The site on this macro domain-containing protein from Actinomycetes poses a mixed chemical problem. Two helices, a strand and a short loop present aliphatic side chains beside a few charges and exposed backbone, so a binder has to cover a greasy surface without leaving polar groups unpartnered. All structures and effects on binding here are computed rather than measured.

Target: MVVIEVVRGDITEENVDAVVTAANESLLGGGGVDGAVHRAAGPRLAEAGAAIGPCLPGDAMATPAFDLDPPIRHVIHTVGPVWEGGDQGEAEVLASCYRRSVQVAEELGARSMAFPAIATGVYGYPAD

Starting nanobody: QVQLQESGGGLVQAGGSLRLSCATSTHSISDYHMAWFRQAPGKEREFVAVLYWNGNVTDYANSVKNRFTISRDNAKNTVYLQMNSLKPEDTAVYYCAARTRHIMIPNPDDPKNWGQGTQVTVSS

Predicted starting complex, target first:
């Protein structure tokens, strides 16, 4: 049973147990939200990603949060679809990202988690 | 969940070697991060080694680096811990542990599935 929030601001500053990042399959870091999460967590986050990756689109994997801890104890890495027109199953892959991320947070025993608002809007899963 | 069975423990003189085995018949070990932990009398269980699910990355506690090697044989569905240059301070019950690939090991609270343990005793 996880309290979920969607954050438009800096997700690395939220007081939650787990933060979700929009990762690449390699889990080694990237731009945008993922870049910000990696910068705040420090270089051990990419080392952890290299150890457990790859992560397929639609799936989610968790690492420690490193320099974000405290208060954030976990980073949940989820890989969204590569957008190719919107009719190649992208909505289903994105829905899977949310389902798998919540399932991973529940398995971790996290009581709260934060999703970046960009992940909900940019990848075509309306909040409506 | 995963049913794990350790074997290979015993009594050995300092400087000697042992190989521990951890097998399962219930699941494919290639879907799990597999780890070894140990617990000496009066101490908390501590991390020894991990082999991540992809099979290419390992990590070790500093106290065992260069002496212990974790490996696996997917055909036998078995994980091994080769322990060389054993010291009296390596005396402990050794536990095999598994965690789904979706959650990283190695802290003691992460693995959901533990074996019953195998005793290793190193005499001086």
């Amino acid at each position: 049973m996880v309290v979920i929030e969607v954050v438009r601001g800096d997700i690395t500053e939220e007081n939650v147990d787990a933060v979700v990042t929009a990762a690449n399959e390699s889990l080694l870091g990237g731009g945008g939200v993922d870049g910000a999460v990696h910068r705040a967590a420090g270089p051990r986050l990419a080392e952890a990603g290299a150890a457990i990756g790859p992560c397929l689109p639609g799936d989610a994997m968790a690492t420690p949060a490193f320099d974000l801890d405290p208060p954030i104890r976990h980073v949940i890495h989820t890989v969204g679809p590569v957008w190719e027109g919107g009719d190649q199953g992208e909505a289903e892959v994105l829905a899977s990202c949310y389902r798998r991320s919540v399932q991973v947070a529940e398995e971790l025993g996290a009581r709260s988690m934060a999703f970046p608002a960009i992940a909900t809007g940019v990848y075509g899963y309306p909040a409506d | 969940q995963v049913q794990l069975q350790e074997s290979g423990g015993g009594l050995v003189q300092a400087g000697g070697s042992l190989r521990l085995s951890c097998a399962t018949s219930t699941h494919s070990i290639s879907d799990y991060h597999m780890a070894w932990f140990r617990q000496a009398p009066g101490k908390e269980r501590e991390f020894v080694a991990v082999l991540y699910w992809n099979g290419n990355v390992t990590d070790y506690a500093n106290s065992v680096k260069n002496r212990f090697t974790i490996s696996r044989d997917n055909a036998k569905n078995t994980v091994y811990l080769q322990m060389n240059s054993l010291k009296p301070e390596d005396t402990a019950v050794y536990y095999c542990a598994a965690r789904t690939r979706h959650i990283m090991i190695p802290n003691p609270d992460d693995p959901k599935n533990w074996g019953q343990g195998t005793q290793v005793t190193v005499s001086s």

Numbering is sequential along each chain, and mutations always refer to the nanobody. At the outset, its CDR2 lies against the target's Ala51 to Pro54, while CDR3 meets the strand from Asp59 to Pro64 and the helix carrying Glu107 and Leu108.

## Mutant 1

The predicted effect of Y52E/V57N/R99D on affinity is strongly detrimental. In the parent sequence, Tyr52 and Val57 of CDR2 cover the target's Ala51, the tyrosine also reaching its Ile52, while Arg99 grazes its Glu107. The mutant has no reliable pose. Polar groups on a hydrophobic patch, or an acid near a glutamate, could each be responsible.

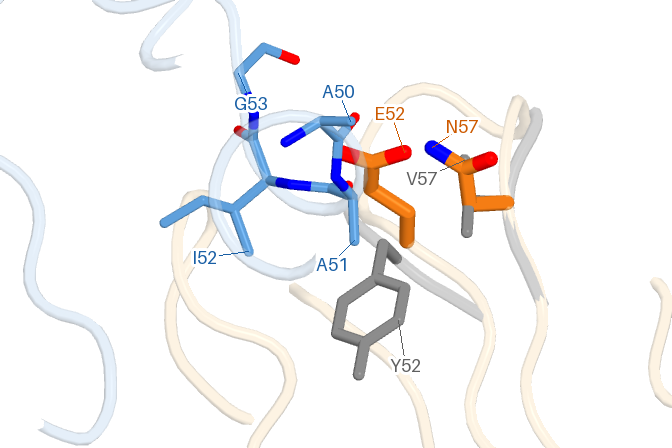
Y52E and V57N overlaid on the parent's pose near target Ala51 and Ile52, with old side chains gray, new ones orange and target residues blue. The close-ups each come from a single predicted structure, whose polar contacts are dashed; the discussion ignores those that don't recur across predictions.

## Mutant 2

Applied to this binder, Y52L/W53F/R101Y/I103V is predicted to be very damaging to binding. The parent's Trp53 hydrogen-bonds to the backbone of target Ile52 and rests against Pro54 and Met61. Phenylalanine has no side-chain donor, but with three other contact residues changed and no dependable placement, the blame cannot be assigned.

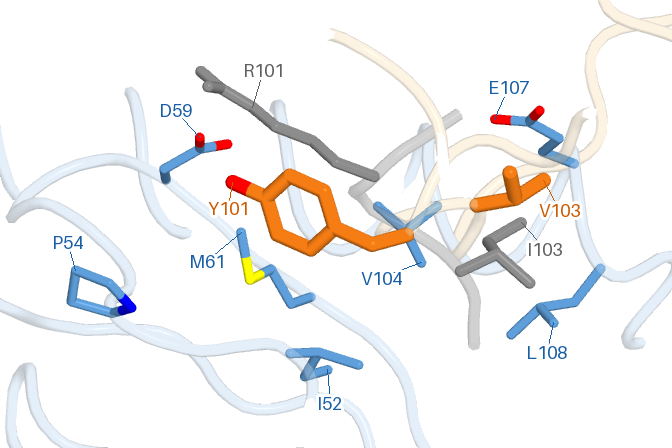
I103V and R101Y overlaid on the parent's pose near target Asp59, Met61, Glu107 and Leu108.

## Mutant 3

The H33M variant is expected to associate with the target far less readily than the parent sequence. His33 of CDR1 leans on target Ile52, and with methionine no convincing complex forms. Methionine would seem a natural partner for isoleucine, so shape or loop support may matter more here than hydrophobicity.

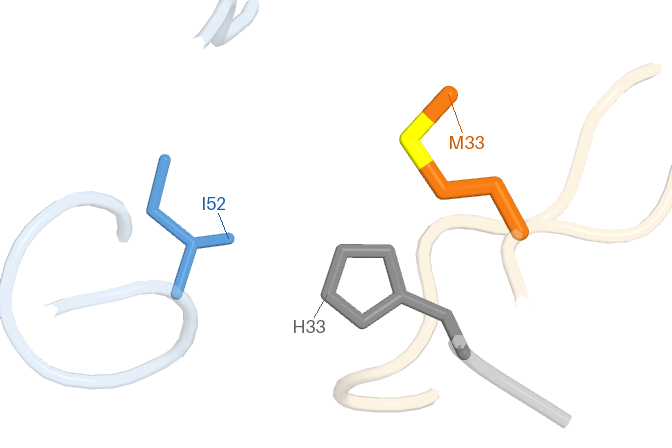
H33M beside target Ile52.

## Mutant 4

Our model estimates that Y52W/I103T/K112N sharply diminishes binding, leaving the pose uncertain. Tryptophan may crowd target Ala51 and Ile52, while threonine offers less hydrocarbon than Ile103 did against target Glu107 and Leu108. The binder's Lys112 only brushed that glutamate.

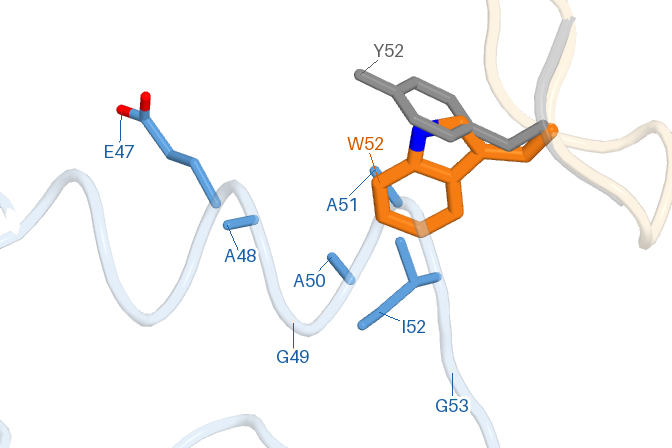
Y52W overlaid on the parent's pose near target Glu47 to Gly53.

## Mutant 5

For Y52S/W53L/R101F, the computed effect on affinity is a large loss, with no trustworthy pose. Both CDR2 rings disappear from around target Ile52, together with the indole donor, and Arg101 gives way to an uncharged ring beside target Met61. Any of these could be costly.

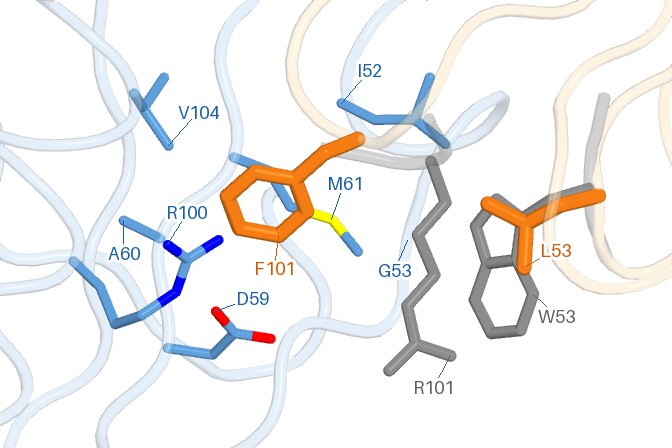
W53L and R101F overlaid on the parent's pose near target Ile52, Asp59 and Met61.

## Mutant 6

R101E is predicted to be highly detrimental to binding. The parent's Arg101 in CDR3 lies against target Met61, and the mutant finds no settled position. Target Asp59 is nearby, so charge repulsion is a reasonable inference.

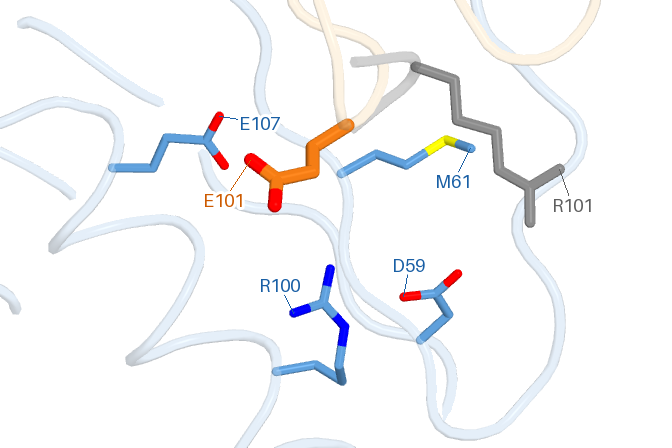
R101E overlaid on the parent's pose near target Asp59 and Met61.

## Mutant 7

The V57S variant should, by prediction, associate more readily than the parent sequence. Serine keeps valine's contact with target Ala51. In CDR3, His102 gains packing against target Arg100 and Ile105 against target Pro64, although Trp53 loses its packing on target Ile52. The smaller residue may let the loops settle differently. This becomes the parent sequence.

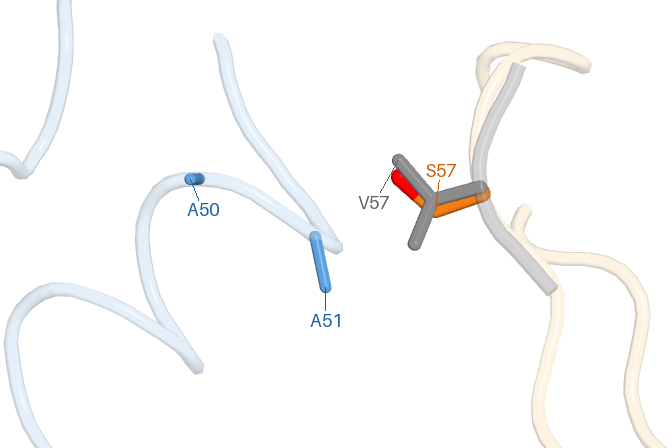
V57S beside target Ala50 and Ala51.

## Mutant 8

Our model estimates that H33N/N56R/P106L boosts binding. Leu106 reaches target Pro64, where proline made no steady contact, while Asn33 now only skims target Ile52 and Arg56 skims target Gly53 and Pro54. The binder's Ser57 and Arg99 gain hydrogen bonds to the backbone of target Ala51 and Glu107, respectively, though Tyr52, Arg101 and His102 each lose some packing. The new hydrophobic contact is an attractive explanation, but is not isolated. All three mutations are kept.

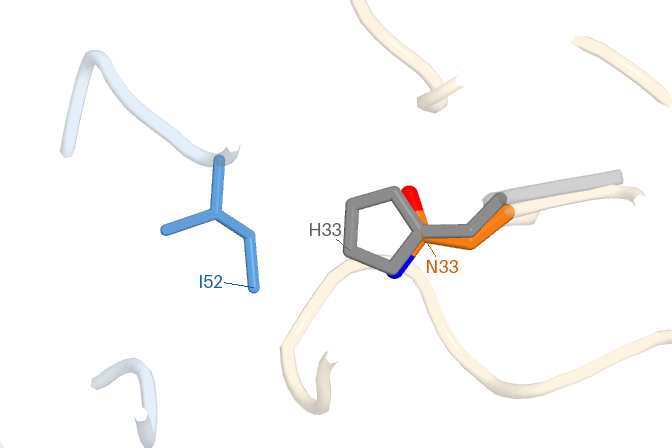
H33N beside target Ile52.

## Mutant 9

The expected effect of I29L/K112D on affinity is beneficial. Position 29 in CDR1 has no steady target contact before or after, and Asp112 gives up lysine's glancing approach to target Glu107. The contacts do not explain the gain. Both mutations carry forward.

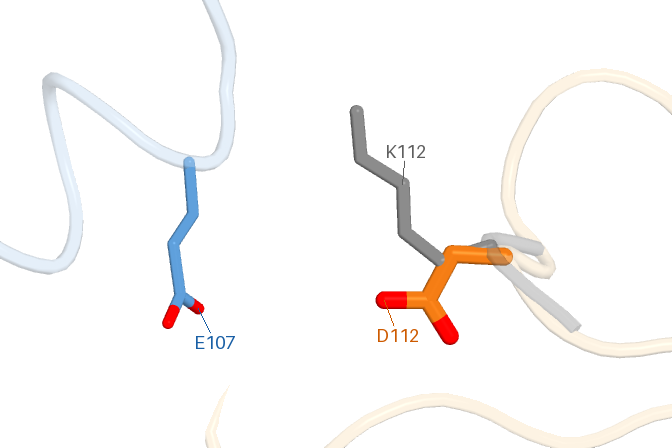
K112D near target Glu107.

## Mutant 10

In this binder, R56H/S57V/R99Q/R101K is predicted to be detrimental. Val57 still touches target Ala51, but neither it nor the binder's Asn54 hydrogen-bonds to that backbone any longer. Gln99 loses the bond to target Glu107, and Lys101 fails to keep the salt bridge that Arg101 now makes with target Asp59. Position 56 makes no steady contact either way. The lost polar bonds probably account for the decline.

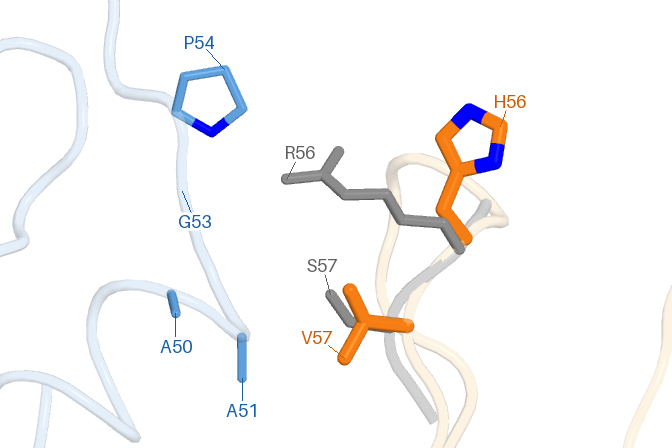
S57V and R56H near target Ala51, Gly53 and Pro54.

## Mutant 11

The Y52P/S57D/I103E/L106P variant is computed to associate much less readily than the parent sequence, without a credible pose. It removes the tyrosine over target Ala51 and the leucine on target Pro64, and sets acids beside target Ala51 and Glu107. Lost packing and poorly accommodated charge are both plausible causes.

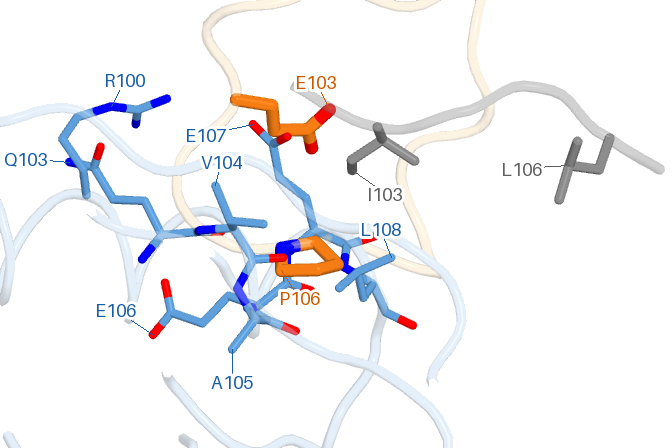
I103E and L106P overlaid on the parent's pose near target Val104, Glu107 and Leu108.

## Mutant 12

Our model estimates that N33Y/N54L/I103N greatly diminishes binding and gives no reliable complex. The parent's Asn54 hydrogen-bonds to the backbone of target Ala51 and Gly53, which a leucine side chain cannot do. Asn103 also brings an amide to the hydrophobic target Leu108, and Tyr33 adds bulk near target Ile52.

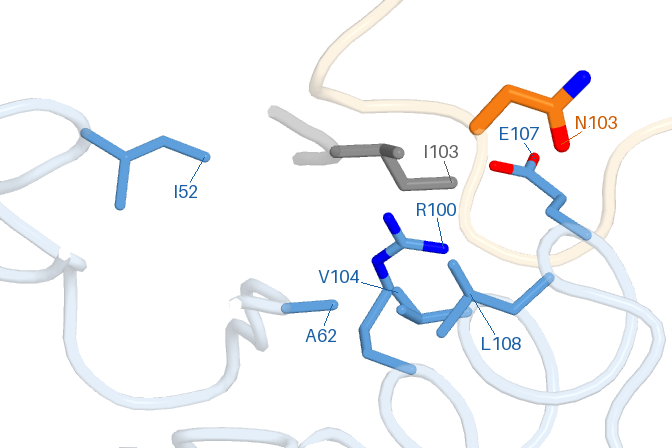
I103N overlaid on the parent's pose near target Val104, Glu107 and Leu108.

## Mutant 13

For T100S, essentially no effect on affinity is expected. Threonine and serine in CDR3 both just graze target Glu107, so the methyl group seems dispensable. The parent sequence stays as it is.

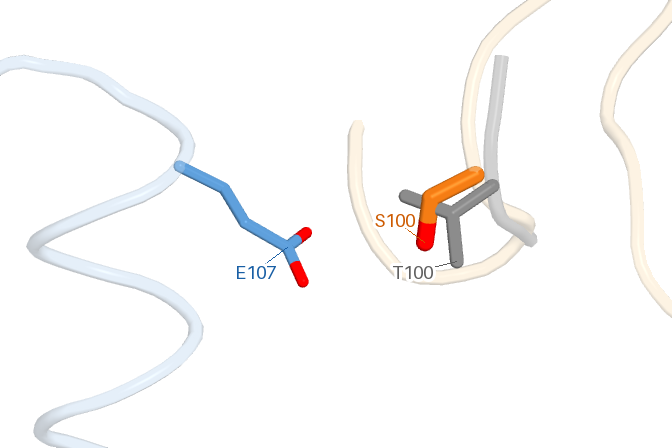
T100S beside target Glu107.

## Mutant 14

I103V is predicted to be detrimental to binding. Isoleucine packs against target Glu107 and Leu108, whereas valine reaches only the leucine. One carbon smaller, it probably fills the space along this helix less well.

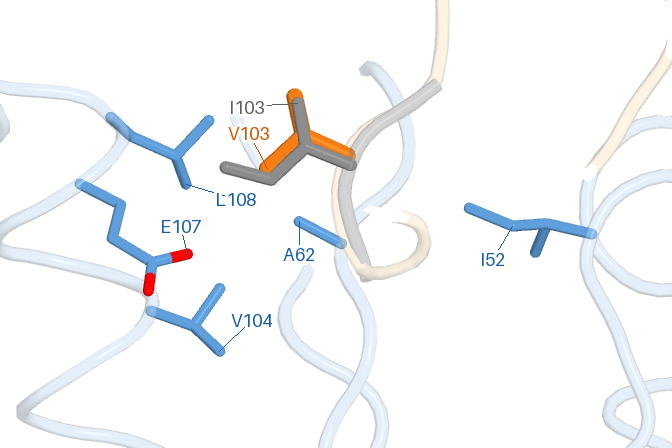
I103V near target Val104, Glu107 and Leu108.

## Mutant 15

The S28T/S30T/T100S/I103L variant is expected to associate more readily than the parent sequence. The CDR1 threonines make no steady contact, and T100S was neutral alone. Leu103 packs only on target Leu108, and the binder's Arg99 loses its bond to target Glu107, so that glutamate appears inessential. Leucine may fit better while keeping isoleucine's volume, but the contacts do not establish the cause. All four mutations are retained.

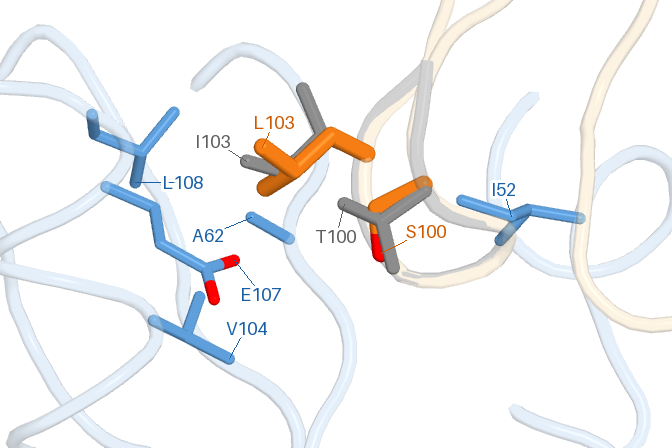
I103L and T100S near target Val104, Glu107 and Leu108.

## Mutant 16

Our model estimates that S57T/L103I/M104P/P108G diminishes binding. Thr57 preserves serine's contacts, Ile103 regains target Glu107, and position 108 stays clear of the target. Met104 had spanned target Ala48, Ile52 and Thr63, whereas proline touches Ile52 and Ala62. The binder's Tyr52 also leaves target Ala51. These losses may outweigh new contacts from Ser100 to target Glu107 and from His102 to target Val104.

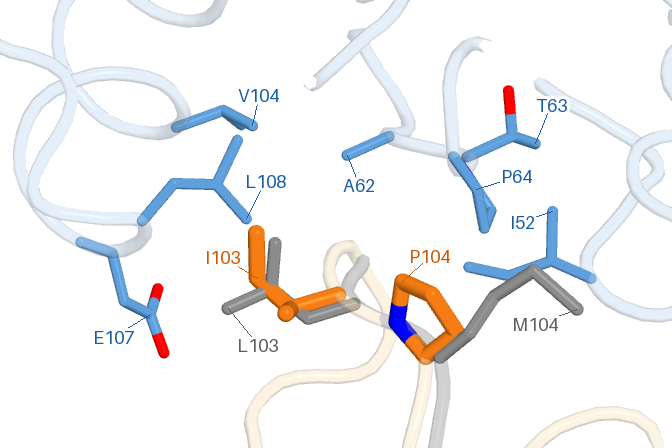
M104P and L103I near target Ile52, Ala62, Thr63 and Leu108.

## Mutant 17

The predicted effect of S57R/M104A on affinity is severely detrimental. Ala104 makes a main-chain hydrogen bond with target Ala62 but none of methionine's packing. Arg57 still touches target Ala51, yet the bonds to that backbone from both position 57 and Asn54 are gone. Either mutation could dominate.

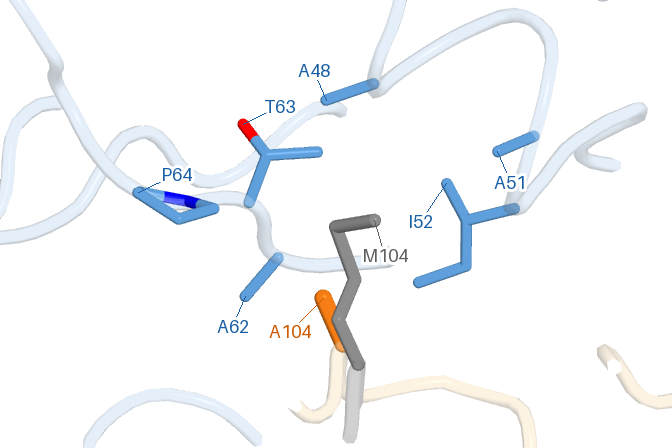
M104A near target Ala48, Ile52, Ala62 and Thr63.

## What the target asks for

The best design is mutant 15, which carries S28T/I29L/S30T/H33N/N56R/V57S/T100S/I103L/P106L/K112D. It is predicted to bind far better than the starting nanobody, with a confidently modelled interface.

Final sequence: QVQLQESGGGLVQAGGSLRLSCATSTHTLTDYNMAWFRQAPGKEREFVAVLYWNGRSTDYANSVKNRFTISRDNAKNTVYLQMNSLKPEDTAVYYCAARSRHLMILNPDDPDNWGQGTQVTVSS

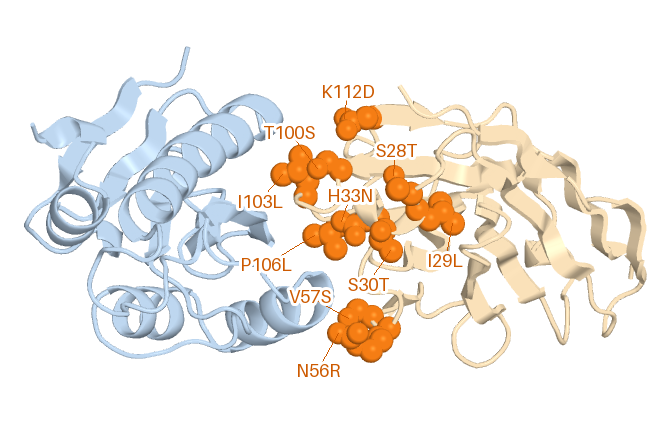
The final complex, with the target pale blue, the binder pale orange and side chains that differ from the start as orange spheres.

In CDR2, the predictions favor aromatic cover combined with hydrogen bonds to the target's backbone. The binder's Tyr52 sits on target Ala51, and Trp53 bonds to target Ile52 while covering Gly53, Pro54 and Met61. Asn54 and a small hydroxyl residue, Ser57, satisfy the backbone around target Ala51. The tyrosine, tryptophan and asparagine were only replaced alongside other residues, so their individual importance is inferred.

In CDR3, the predictions favor a polar anchor followed by sizeable hydrophobic side chains. His102, never varied, bonds to target Asp59, Arg100 and the Ala62 main chain. Leu103 meets target Leu108, Met104 reaches across target Ala48, Ile52 and Thr63, and Leu106 covers target Pro64. Arginine remains the preferred residue at binder position 101.

The clearest things to avoid, each predicted to weaken binding on its own, are methionine at 33, glutamate at 101 and valine at 103. Less directly, the predictions argue against shortening Met104, putting polar residues at 103, or giving up CDR2's hydrogen bonds to the target's backbone.